Q: The target is a bacterial HTH HARE-type domain-containing protein: MKPNELFLLYEKEVAEFKLELIRKLSGDADLPGKIRVKRTSNFSMMEVVLKAAGKPLHVTEIIAAVEKEFGVTLDRDSLSSAITKQVRKGKRFVRVAPNTFGLKQT

The starting design is an 84-residue minibinder: SMIDEIDAIARQMHTIAANMSGSQAKSVARLLRKTLRMLRRLKRKVKSKDVKRFIRIVMKFLRGLLRYAKRENRKYLAEQAANN

Co-folded model of the target and the binder:
Amino acid sequence: MKPNELFLLYEKEVAEFKLELIRKLSGDADLPGKIRVKRTSNFSMMEVVLKAAGKPLHVTEIIAAVEKEFGVTLDRDSLSSAITKQVRKGKRFVRVAPNTFGLKQT
Amino acid sequence: SMIDEIDAIARQMHTIAANMSGSQAKSVARLLRKTLRMLRRLKRKVKSKDVKRFIRIVMKFLRGLLRYAKRENRKYLAEQAANN
């Protein structure tokens, strides 16, 4: 089985695991009717393209790579703002230069 | 959170395995074995049943990636032998 096929199965198991945690915290058997389907996030697509590049990329390069790999057009201003918030929270990404972002190593 | 950090490891291994060349497959297999060993040790040390269960989900995924990397390494070595 190829890595991308294995990853889809992994994502399914993770989603099921998280739903079970929510049910435990609620103590409620009625939650199945409130299951929310999650879309692939902009940050997940960005992480994939940054890992493939193996180096930090400028936001314009990230947008181009995401469009090429996923067929999704990201808005530059919205993406830059969202990434900056992630960097300030110490999550997923680091800023290495103006509008240039890489993956957090840990 | 610990779950977020362990999930990040799984995602990194996915990207590495998905983008590896045949010549890199042996090195990626070694990295996956090392990562699985670290996760086994972590699973023994954590007390939370939920965190242990999540580690098992990640290890299942990484074992799948390891099987793929080993197959790609064998394929690469066979190609090299046929070209010599």

How does it sit on the target?

A: The structures here are modelled, so every effect on binding is a prediction too. Binder helices 1 and 3 lie along the target's N-terminal helix. The binder's Ala10, Ile57, Val58 and Phe61 gather around target Tyr10, while its Ile3 and Phe54 meet target Phe17. Salt bridges link binder Arg11, Asp50, Arg53 and Lys60 to target Glu11, Lys24, Glu20 and Glu13, respectively. This design is the first parent, and all mutations are in the binder.

Q: What does alanine 8 to isoleucine do?

A: Ala8, in helix 1, has no stable target contact. The mutant ranks about level with the parent, which stays. The pose shifts, but isoleucine finds no partner either.

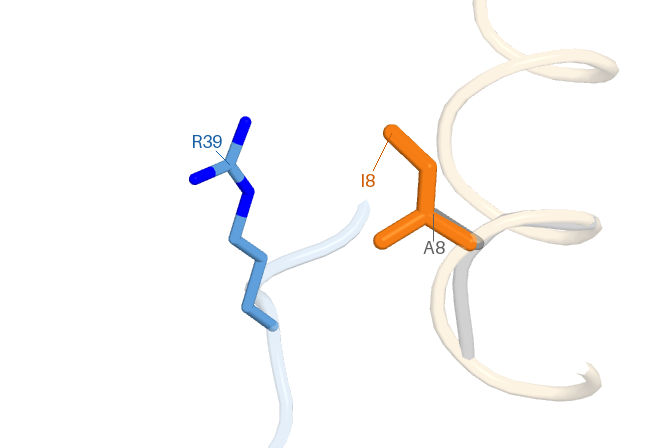
Alanine 8 to isoleucine near target Arg39, with the parent overlaid on the new pose, the old side chain gray, the new orange and the target blue. In every panel, a dashed line is a polar contact in that particular model; some don't hold up in repeat predictions, and the text doesn't count them.

Q: And lysine 60 to asparagine?

A: Lys60, in helix 3, rests against target Glu13 in a salt bridge. Predicted binding is essentially unchanged, and lysine is kept. Asparagine loses the contact, suggesting that this bridge contributes little.

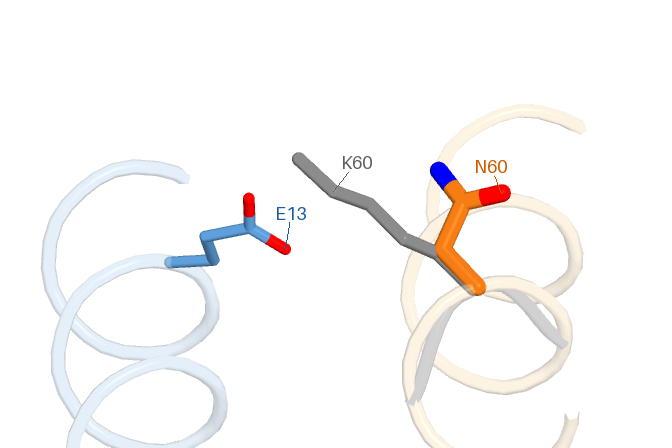
Lysine 60 to asparagine beside target Glu13.

Q: What about alanine 10 to leucine, histidine 14 to tyrosine and aspartate 50 to leucine?

A: In helix 1, Ala10 touches target Tyr10, and His14 meets target Pro3 and Phe7 while hydrogen-bonding to Asn4. Asp50, in helix 3, contacts target Leu21 and Lys24. The mutant scores below the parent. No reliable pose emerges, so crowding and lost polar bonds are only possible explanations.

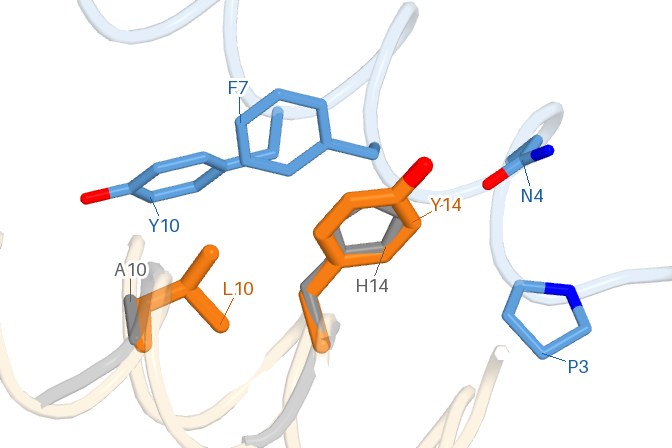
Histidine 14 to tyrosine and alanine 10 to leucine, placed on the parent's pose by target Pro3, Asn4, Phe7 and Tyr10.

Q: Isoleucine 57 to aspartate, with valine 58 to tryptophan?

A: Both helix 3 residues touch target Tyr10, and Ile57 also reaches target Glu13 and Phe17. This pair ranks far worse. Its placement is uncertain, but a charge near target Glu13 and a bulky ring could each disrupt the hydrophobic patch.

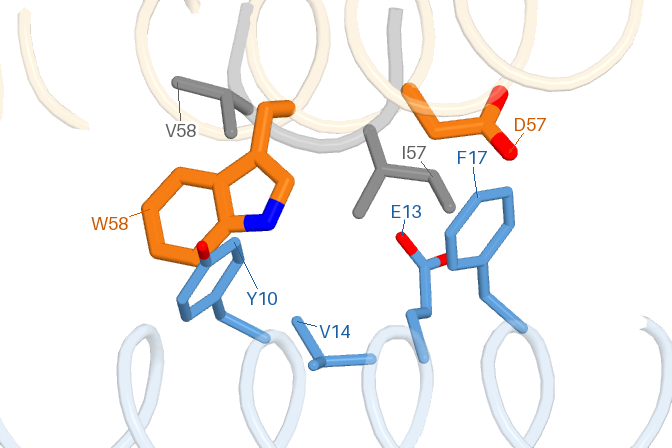
Isoleucine 57 to aspartate and valine 58 to tryptophan, placed on the parent's pose by target Tyr10, Glu13, Val14 and Phe17.

Q: How about glutamine 12 to glutamate and lysine 34 to valine?

A: Neither Gln12 in helix 1 nor Lys34 in helix 2 holds a target contact. The modelled interface improves, and this mutant becomes the parent. In a shifted pose, Glu12 hydrogen-bonds to target Ser41, and Val34 lies against target Ser44 and Glu47. Binder Glu5 and Ile9 now reach target Val37, and binder Ile16 meets target Phe70. Engaging this second surface probably helps, though neither mutation can be credited alone.

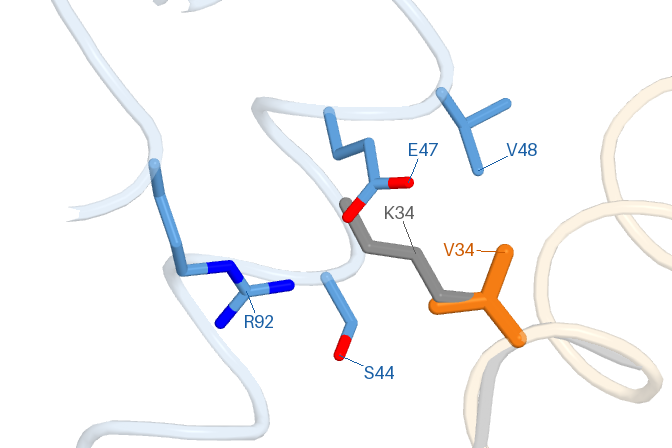
Lysine 34 to valine near target Ser44, Glu47, Val48 and Arg92, with the previous parent overlaid on the new pose.

Q: Isoleucine 6 to tyrosine, plus phenylalanine 54 to isoleucine?

A: Ile6, in helix 1, grazes target Val37; Phe54, in helix 3, covers target Val14 and Phe17. The mutant ranks worse. Tyr6 only brushes target Tyr10, and Ile54 loses target Val14. The pose moves, giving up the recent contacts with target Val37 and Ser41, which may explain the drop.

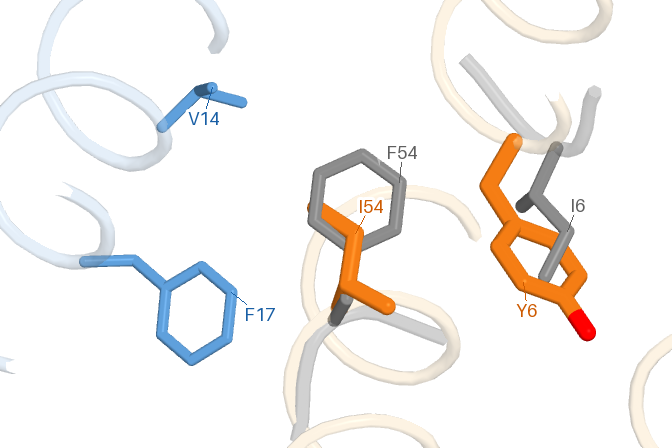
Phenylalanine 54 to isoleucine and isoleucine 6 to tyrosine, with target Val14 and Phe17 and the parent overlaid on the new pose.

Q: What happens with methionine 38 to glutamate?

A: Met38, in helix 2, leans on target Thr40. The mutation is predicted to improve binding and is carried forward. Glu38 keeps that contact and forms a salt bridge with target Arg92, while binder Glu5 gains a hydrogen bond to the backbone of target Val37. These gains apparently outweigh the nearby like charge of target Glu47.

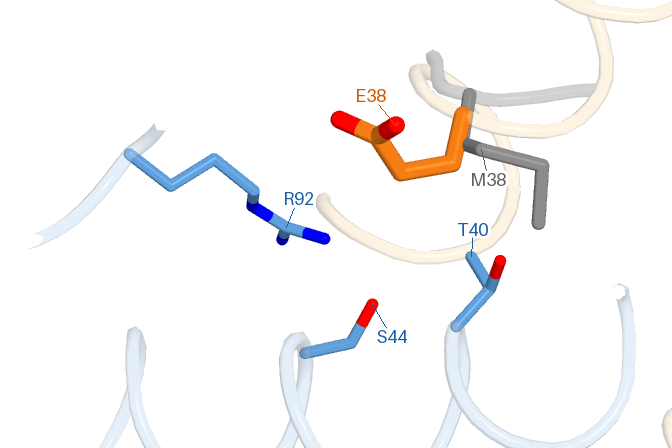
Methionine 38 to glutamate among target Thr40, Ser44 and Arg92.

Q: Glutamate 5 to aspartate and isoleucine 9 to glycine?

A: Both helix 1 residues touch target Val37, with Glu5 bonding to its backbone. The mutant scores far below the parent. Asp5 only skims target Arg36 and Val37, and Gly9 loses contact. Shorter reach could be responsible, as could the weaker helix-forming tendency of both replacements.

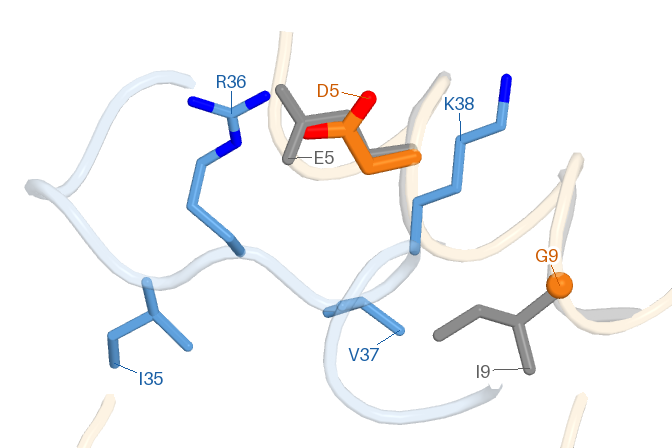
Glutamate 5 to aspartate and isoleucine 9 to glycine beside target Ile35, Arg36, Val37 and Lys38.

Q: What of threonine 35 to valine, phenylalanine 54 to methionine and lysine 75 to glutamate?

A: Thr35, in helix 2, brushes target Ser44. In helix 3, Phe54 covers target Val14 and Phe17, and Lys75 has no lasting contact. The combination ranks better and becomes the parent. Each replacement has much the same contacts as before. Binder Ile9 gains target Thr40, but the salt bridge from Glu38 and the backbone bond from Glu5 disappear. The contacts do not clearly explain the improvement.

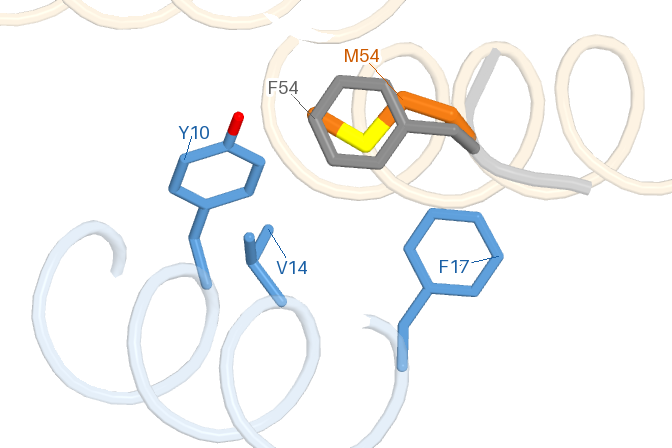
Phenylalanine 54 to methionine beside target Tyr10, Val14 and Phe17.

Q: Glutamate 12 to aspartate, with alanine 17 to tyrosine?

A: In helix 1, Glu12 hydrogen-bonds to target Ser41, and Ala17 grazes target Pro3. The modelled interface deteriorates sharply. Asp12 loses the bond, perhaps for lack of reach. Tyr17 settles against target Pro3 but may displace binder His14, which loses that contact.

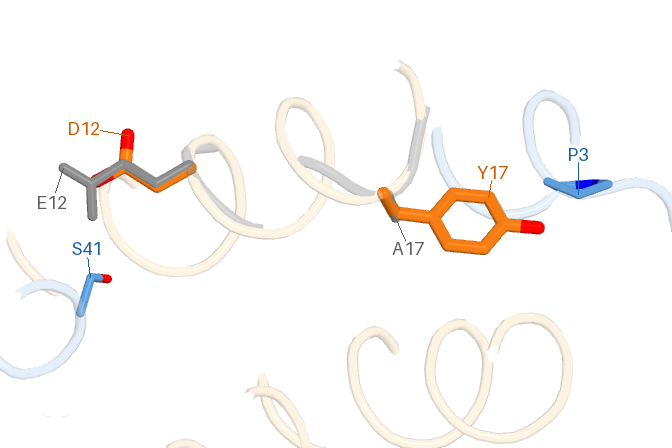
Glutamate 12 to aspartate and alanine 17 to tyrosine, with target Pro3 and Ser41.

Q: And asparagine 73 to histidine?

A: Asn73, in helix 3, does not engage the target. The mutant scores about the same, so the parent stays. Histidine makes no stable contact either, consistent with a position outside the interface.

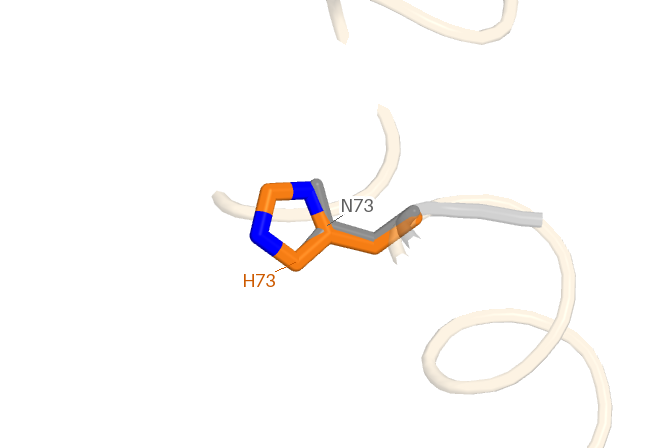
Asparagine 73 to histidine, with no target residue near enough to draw.

Q: Isoleucine 3 to valine, with valines 34 and 35 both to asparagine?

A: Ile3, in helix 1, touches target Phe17. Val34 meets target Ser44 and Glu47, and Val35 skims that serine. Together the mutations are predicted to impair binding greatly. Val3 keeps its partner, but Asn34 makes only glancing contacts, Asn35 makes none, and binder Arg37 loses its salt bridge to target Glu47. Polar asparagines may pack poorly here or destabilize helix 2.

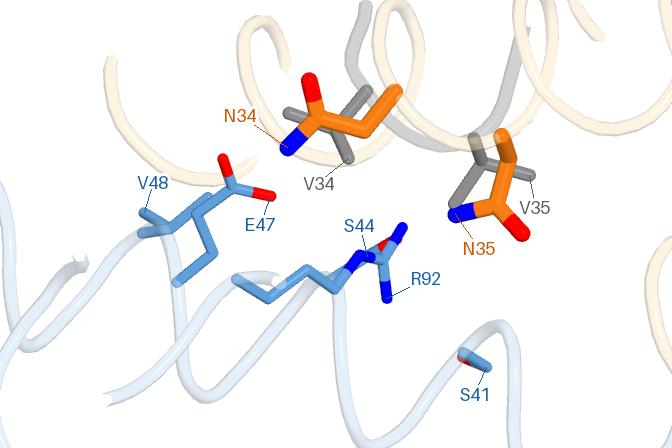
Valines 34 and 35 to asparagine near target Ser41, Ser44, Glu47, Val48 and Arg92.

Q: How do aspartate 7 to phenylalanine and tyrosine 68 to tryptophan fare?

A: Asp7, in helix 1, hydrogen-bonds to target Tyr10; Tyr68, in helix 3, rests on target Lys2 and Pro3. The mutant ranks far worse. The new phenylalanine reaches target Val14 and Lys18, and the tryptophan adds target Met1. However, the hydrogen bond is gone, and binder Arg11 loses target Phe7 and Glu11. The added bulk seems a poor trade for those interactions.

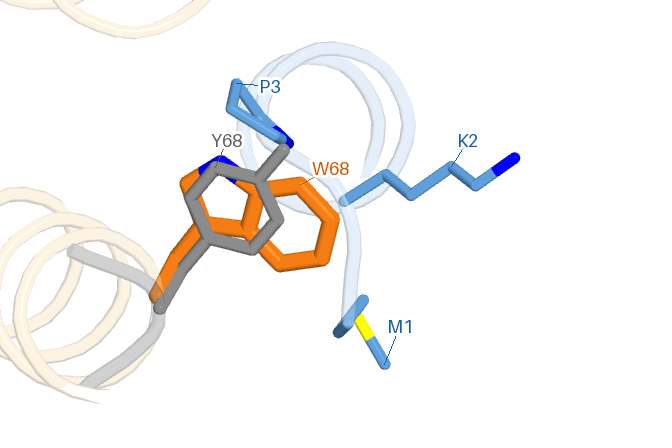
Tyrosine 68 to tryptophan beside target Met1, Lys2 and Pro3.

Q: Methionine 13 to alanine, histidine 14 to phenylalanine and methionine 54 back to phenylalanine?

A: Met13, in helix 1, grazes target Ser41. His14 contacts target Pro3, Asn4 and Phe7, and Met54 covers target Val14 and Phe17. This set scores far below the parent. Ala13 loses contact, while both phenylalanines keep their neighbors. Phe14 cannot hydrogen-bond to target Asn4, a plausible cost that is not isolated here.

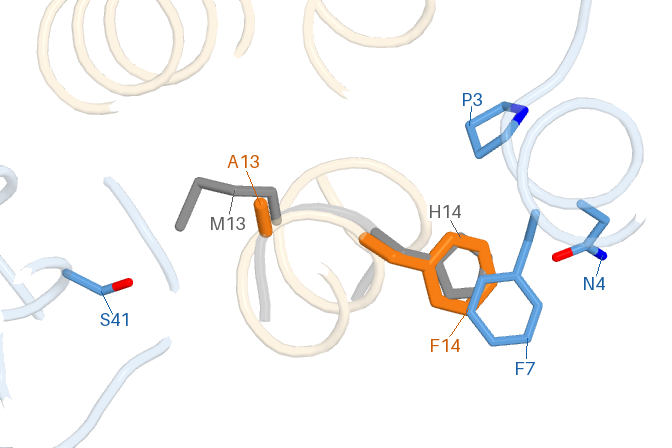
Histidine 14 to phenylalanine and methionine 13 to alanine, with target Pro3, Asn4, Phe7 and Ser41.

Q: What about aspartate 4 to proline, glutamate 12 to arginine and phenylalanine 61 to tyrosine?

A: Asp4 brushes target Lys18, Glu12 bonds to target Ser41, and Phe61, in helix 3, nestles among target Leu6, Phe7 and Tyr10. The modelled interface deteriorates greatly. Arg12 bonds to target Ser41 and Asn42, and Tyr61 keeps its partners, yet packing against target Val37, Thr40 and Arg92 is reduced. Proline may distort helix 1, though the charge reversal or added hydroxyl could also matter.

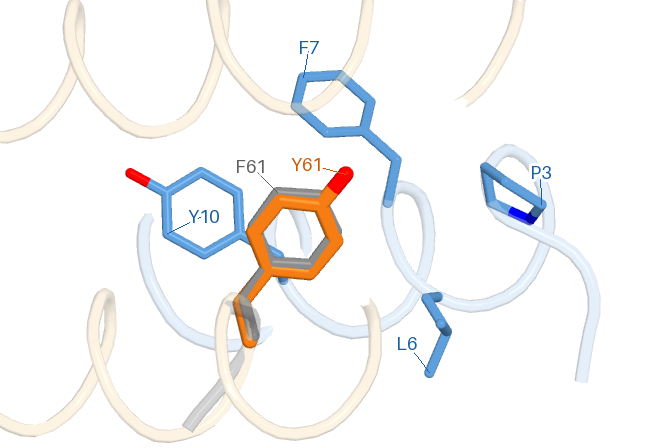
Phenylalanine 61 to tyrosine among target Pro3, Leu6, Phe7 and Tyr10.

Q: Histidine 14 to phenylalanine, now with serine 27 to proline and arginine 67 to lysine?

A: His14 bonds to target Asn4. Ser27, in helix 2, bonds to target Glu69 and touches target Phe70, while Arg67, in helix 3, has no partner. The mutant ranks far worse. Both hydrogen bonds vanish, Lys67 remains unengaged, and the pose shifts. The lost bonds or a proline-strained helix could account for it.

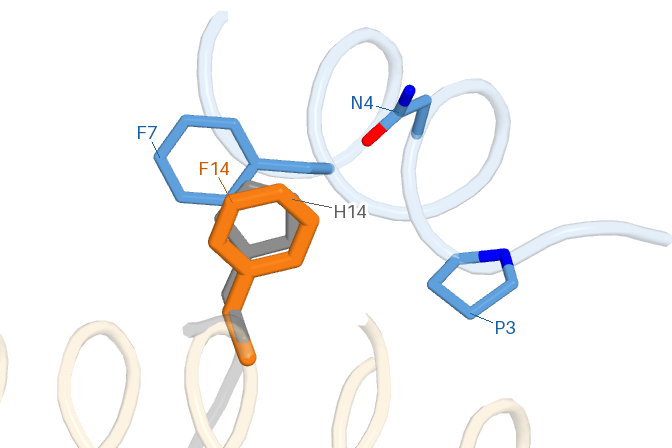
Histidine 14 to phenylalanine beside target Pro3, Asn4 and Phe7.

Q: Glutamate 5 to asparagine, alanine 10 to leucine and arginine 11 to tyrosine?

A: Along helix 1, Glu5 touches target Val37, Ala10 meets target Tyr10, and Arg11 engages target Phe7 and Glu11. These mutations are predicted to impair binding severely. There is no dependable pose to interpret, though leucine may crowd the site and tyrosine cannot replace a salt bridge.

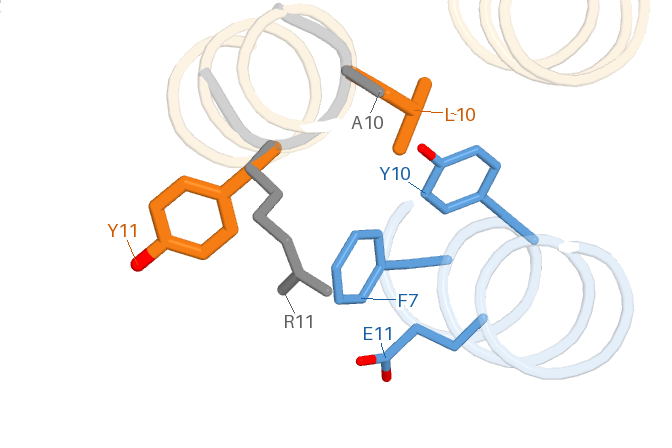
Arginine 11 to tyrosine and alanine 10 to leucine, placed on the parent's pose by target Phe7, Tyr10 and Glu11.

Q: What does glutamate 38 to tryptophan do?

A: Glu38 lies against target Thr40 and Arg92. The mutant scores far below the parent. Tryptophan finds no stable contact, and in the shifted pose helix 1 loses packing against target Val37 and Thr40. The ring is probably too large for this polar site.

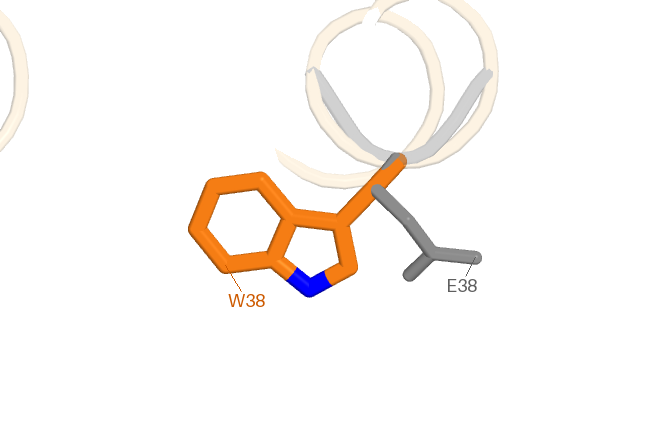
Glutamate 38 to tryptophan, with the parent overlaid on the new pose and no target residue near enough to draw.

Q: And glutamate 5 to threonine?

A: Glu5 rests on target Val37. This mutant ranks far worse. Thr5 loses contact, the pose shifts, and binder Met2, Ile9 and Glu12 let go of target Val37, Thr40 and Ser41, respectively. A short, branched side chain may neither reach the target loop nor suit the helix.

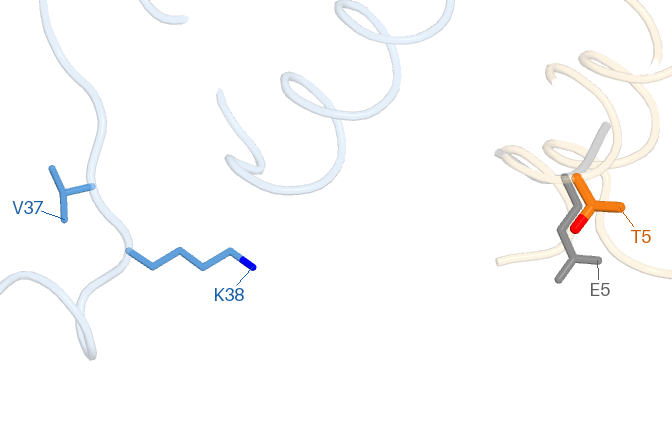
Glutamate 5 to threonine near target Val37 and Lys38.

Q: Which design is best overall?

A: It carries glutamine 12 to glutamate, lysine 34 to valine, threonine 35 to valine, methionine 38 to glutamate, phenylalanine 54 to methionine and lysine 75 to glutamate. It ranks far better than the start, with a confidently predicted interface.

Its sequence is: SMIDEIDAIAREMHTIAANMSGSQAKSVARLLRVVLRELRRLKRKVKSKDVKRMIRIVMKFLRGLLRYAKRENREYLAEQAANN

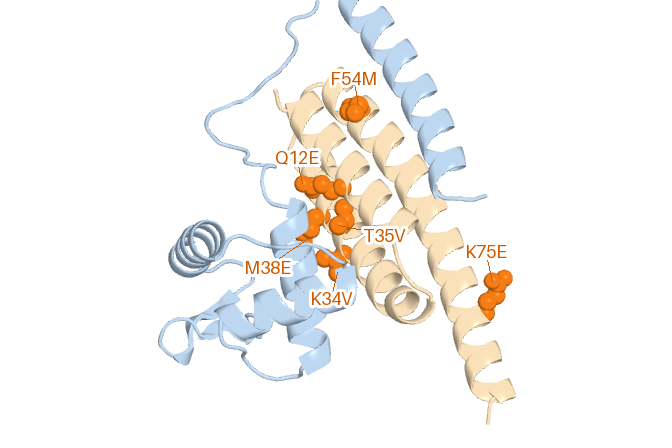
The whole final complex, with the target pale blue, the binder pale orange and side chains that differ from the start as orange spheres.

Q: What does this target want from a binder?

A: The predictions favor covering two surfaces. On the target's N-terminal helix, Phe7, Tyr10 and Phe17 take hydrophobic partners: the binder's small Ala10 and its Ile3, Met54, Ile57, Val58 and Phe61. Around them, binder Asp7, Arg11 and His14 supply polar bonds.

On the second surface, they favor long glutamates at binder positions 5, 12 and 38, facing target Val37, Ser41 and Arg92. Nonpolar binder Ile9 and Val34 meet target Thr40 and Ser44, binder Ile16, Val28 and Leu31 cover target Phe70, and binder Ser27 bonds to target Glu69.

They disfavor shortening those glutamates, replacing polar bonds with bulky rings, adding charge to the hydrophobic patch, and putting proline or glycine in the helices. Single mutations support the choices at positions 5 and 38; the other preferences rest on combined mutations or modelled contacts and are less certain.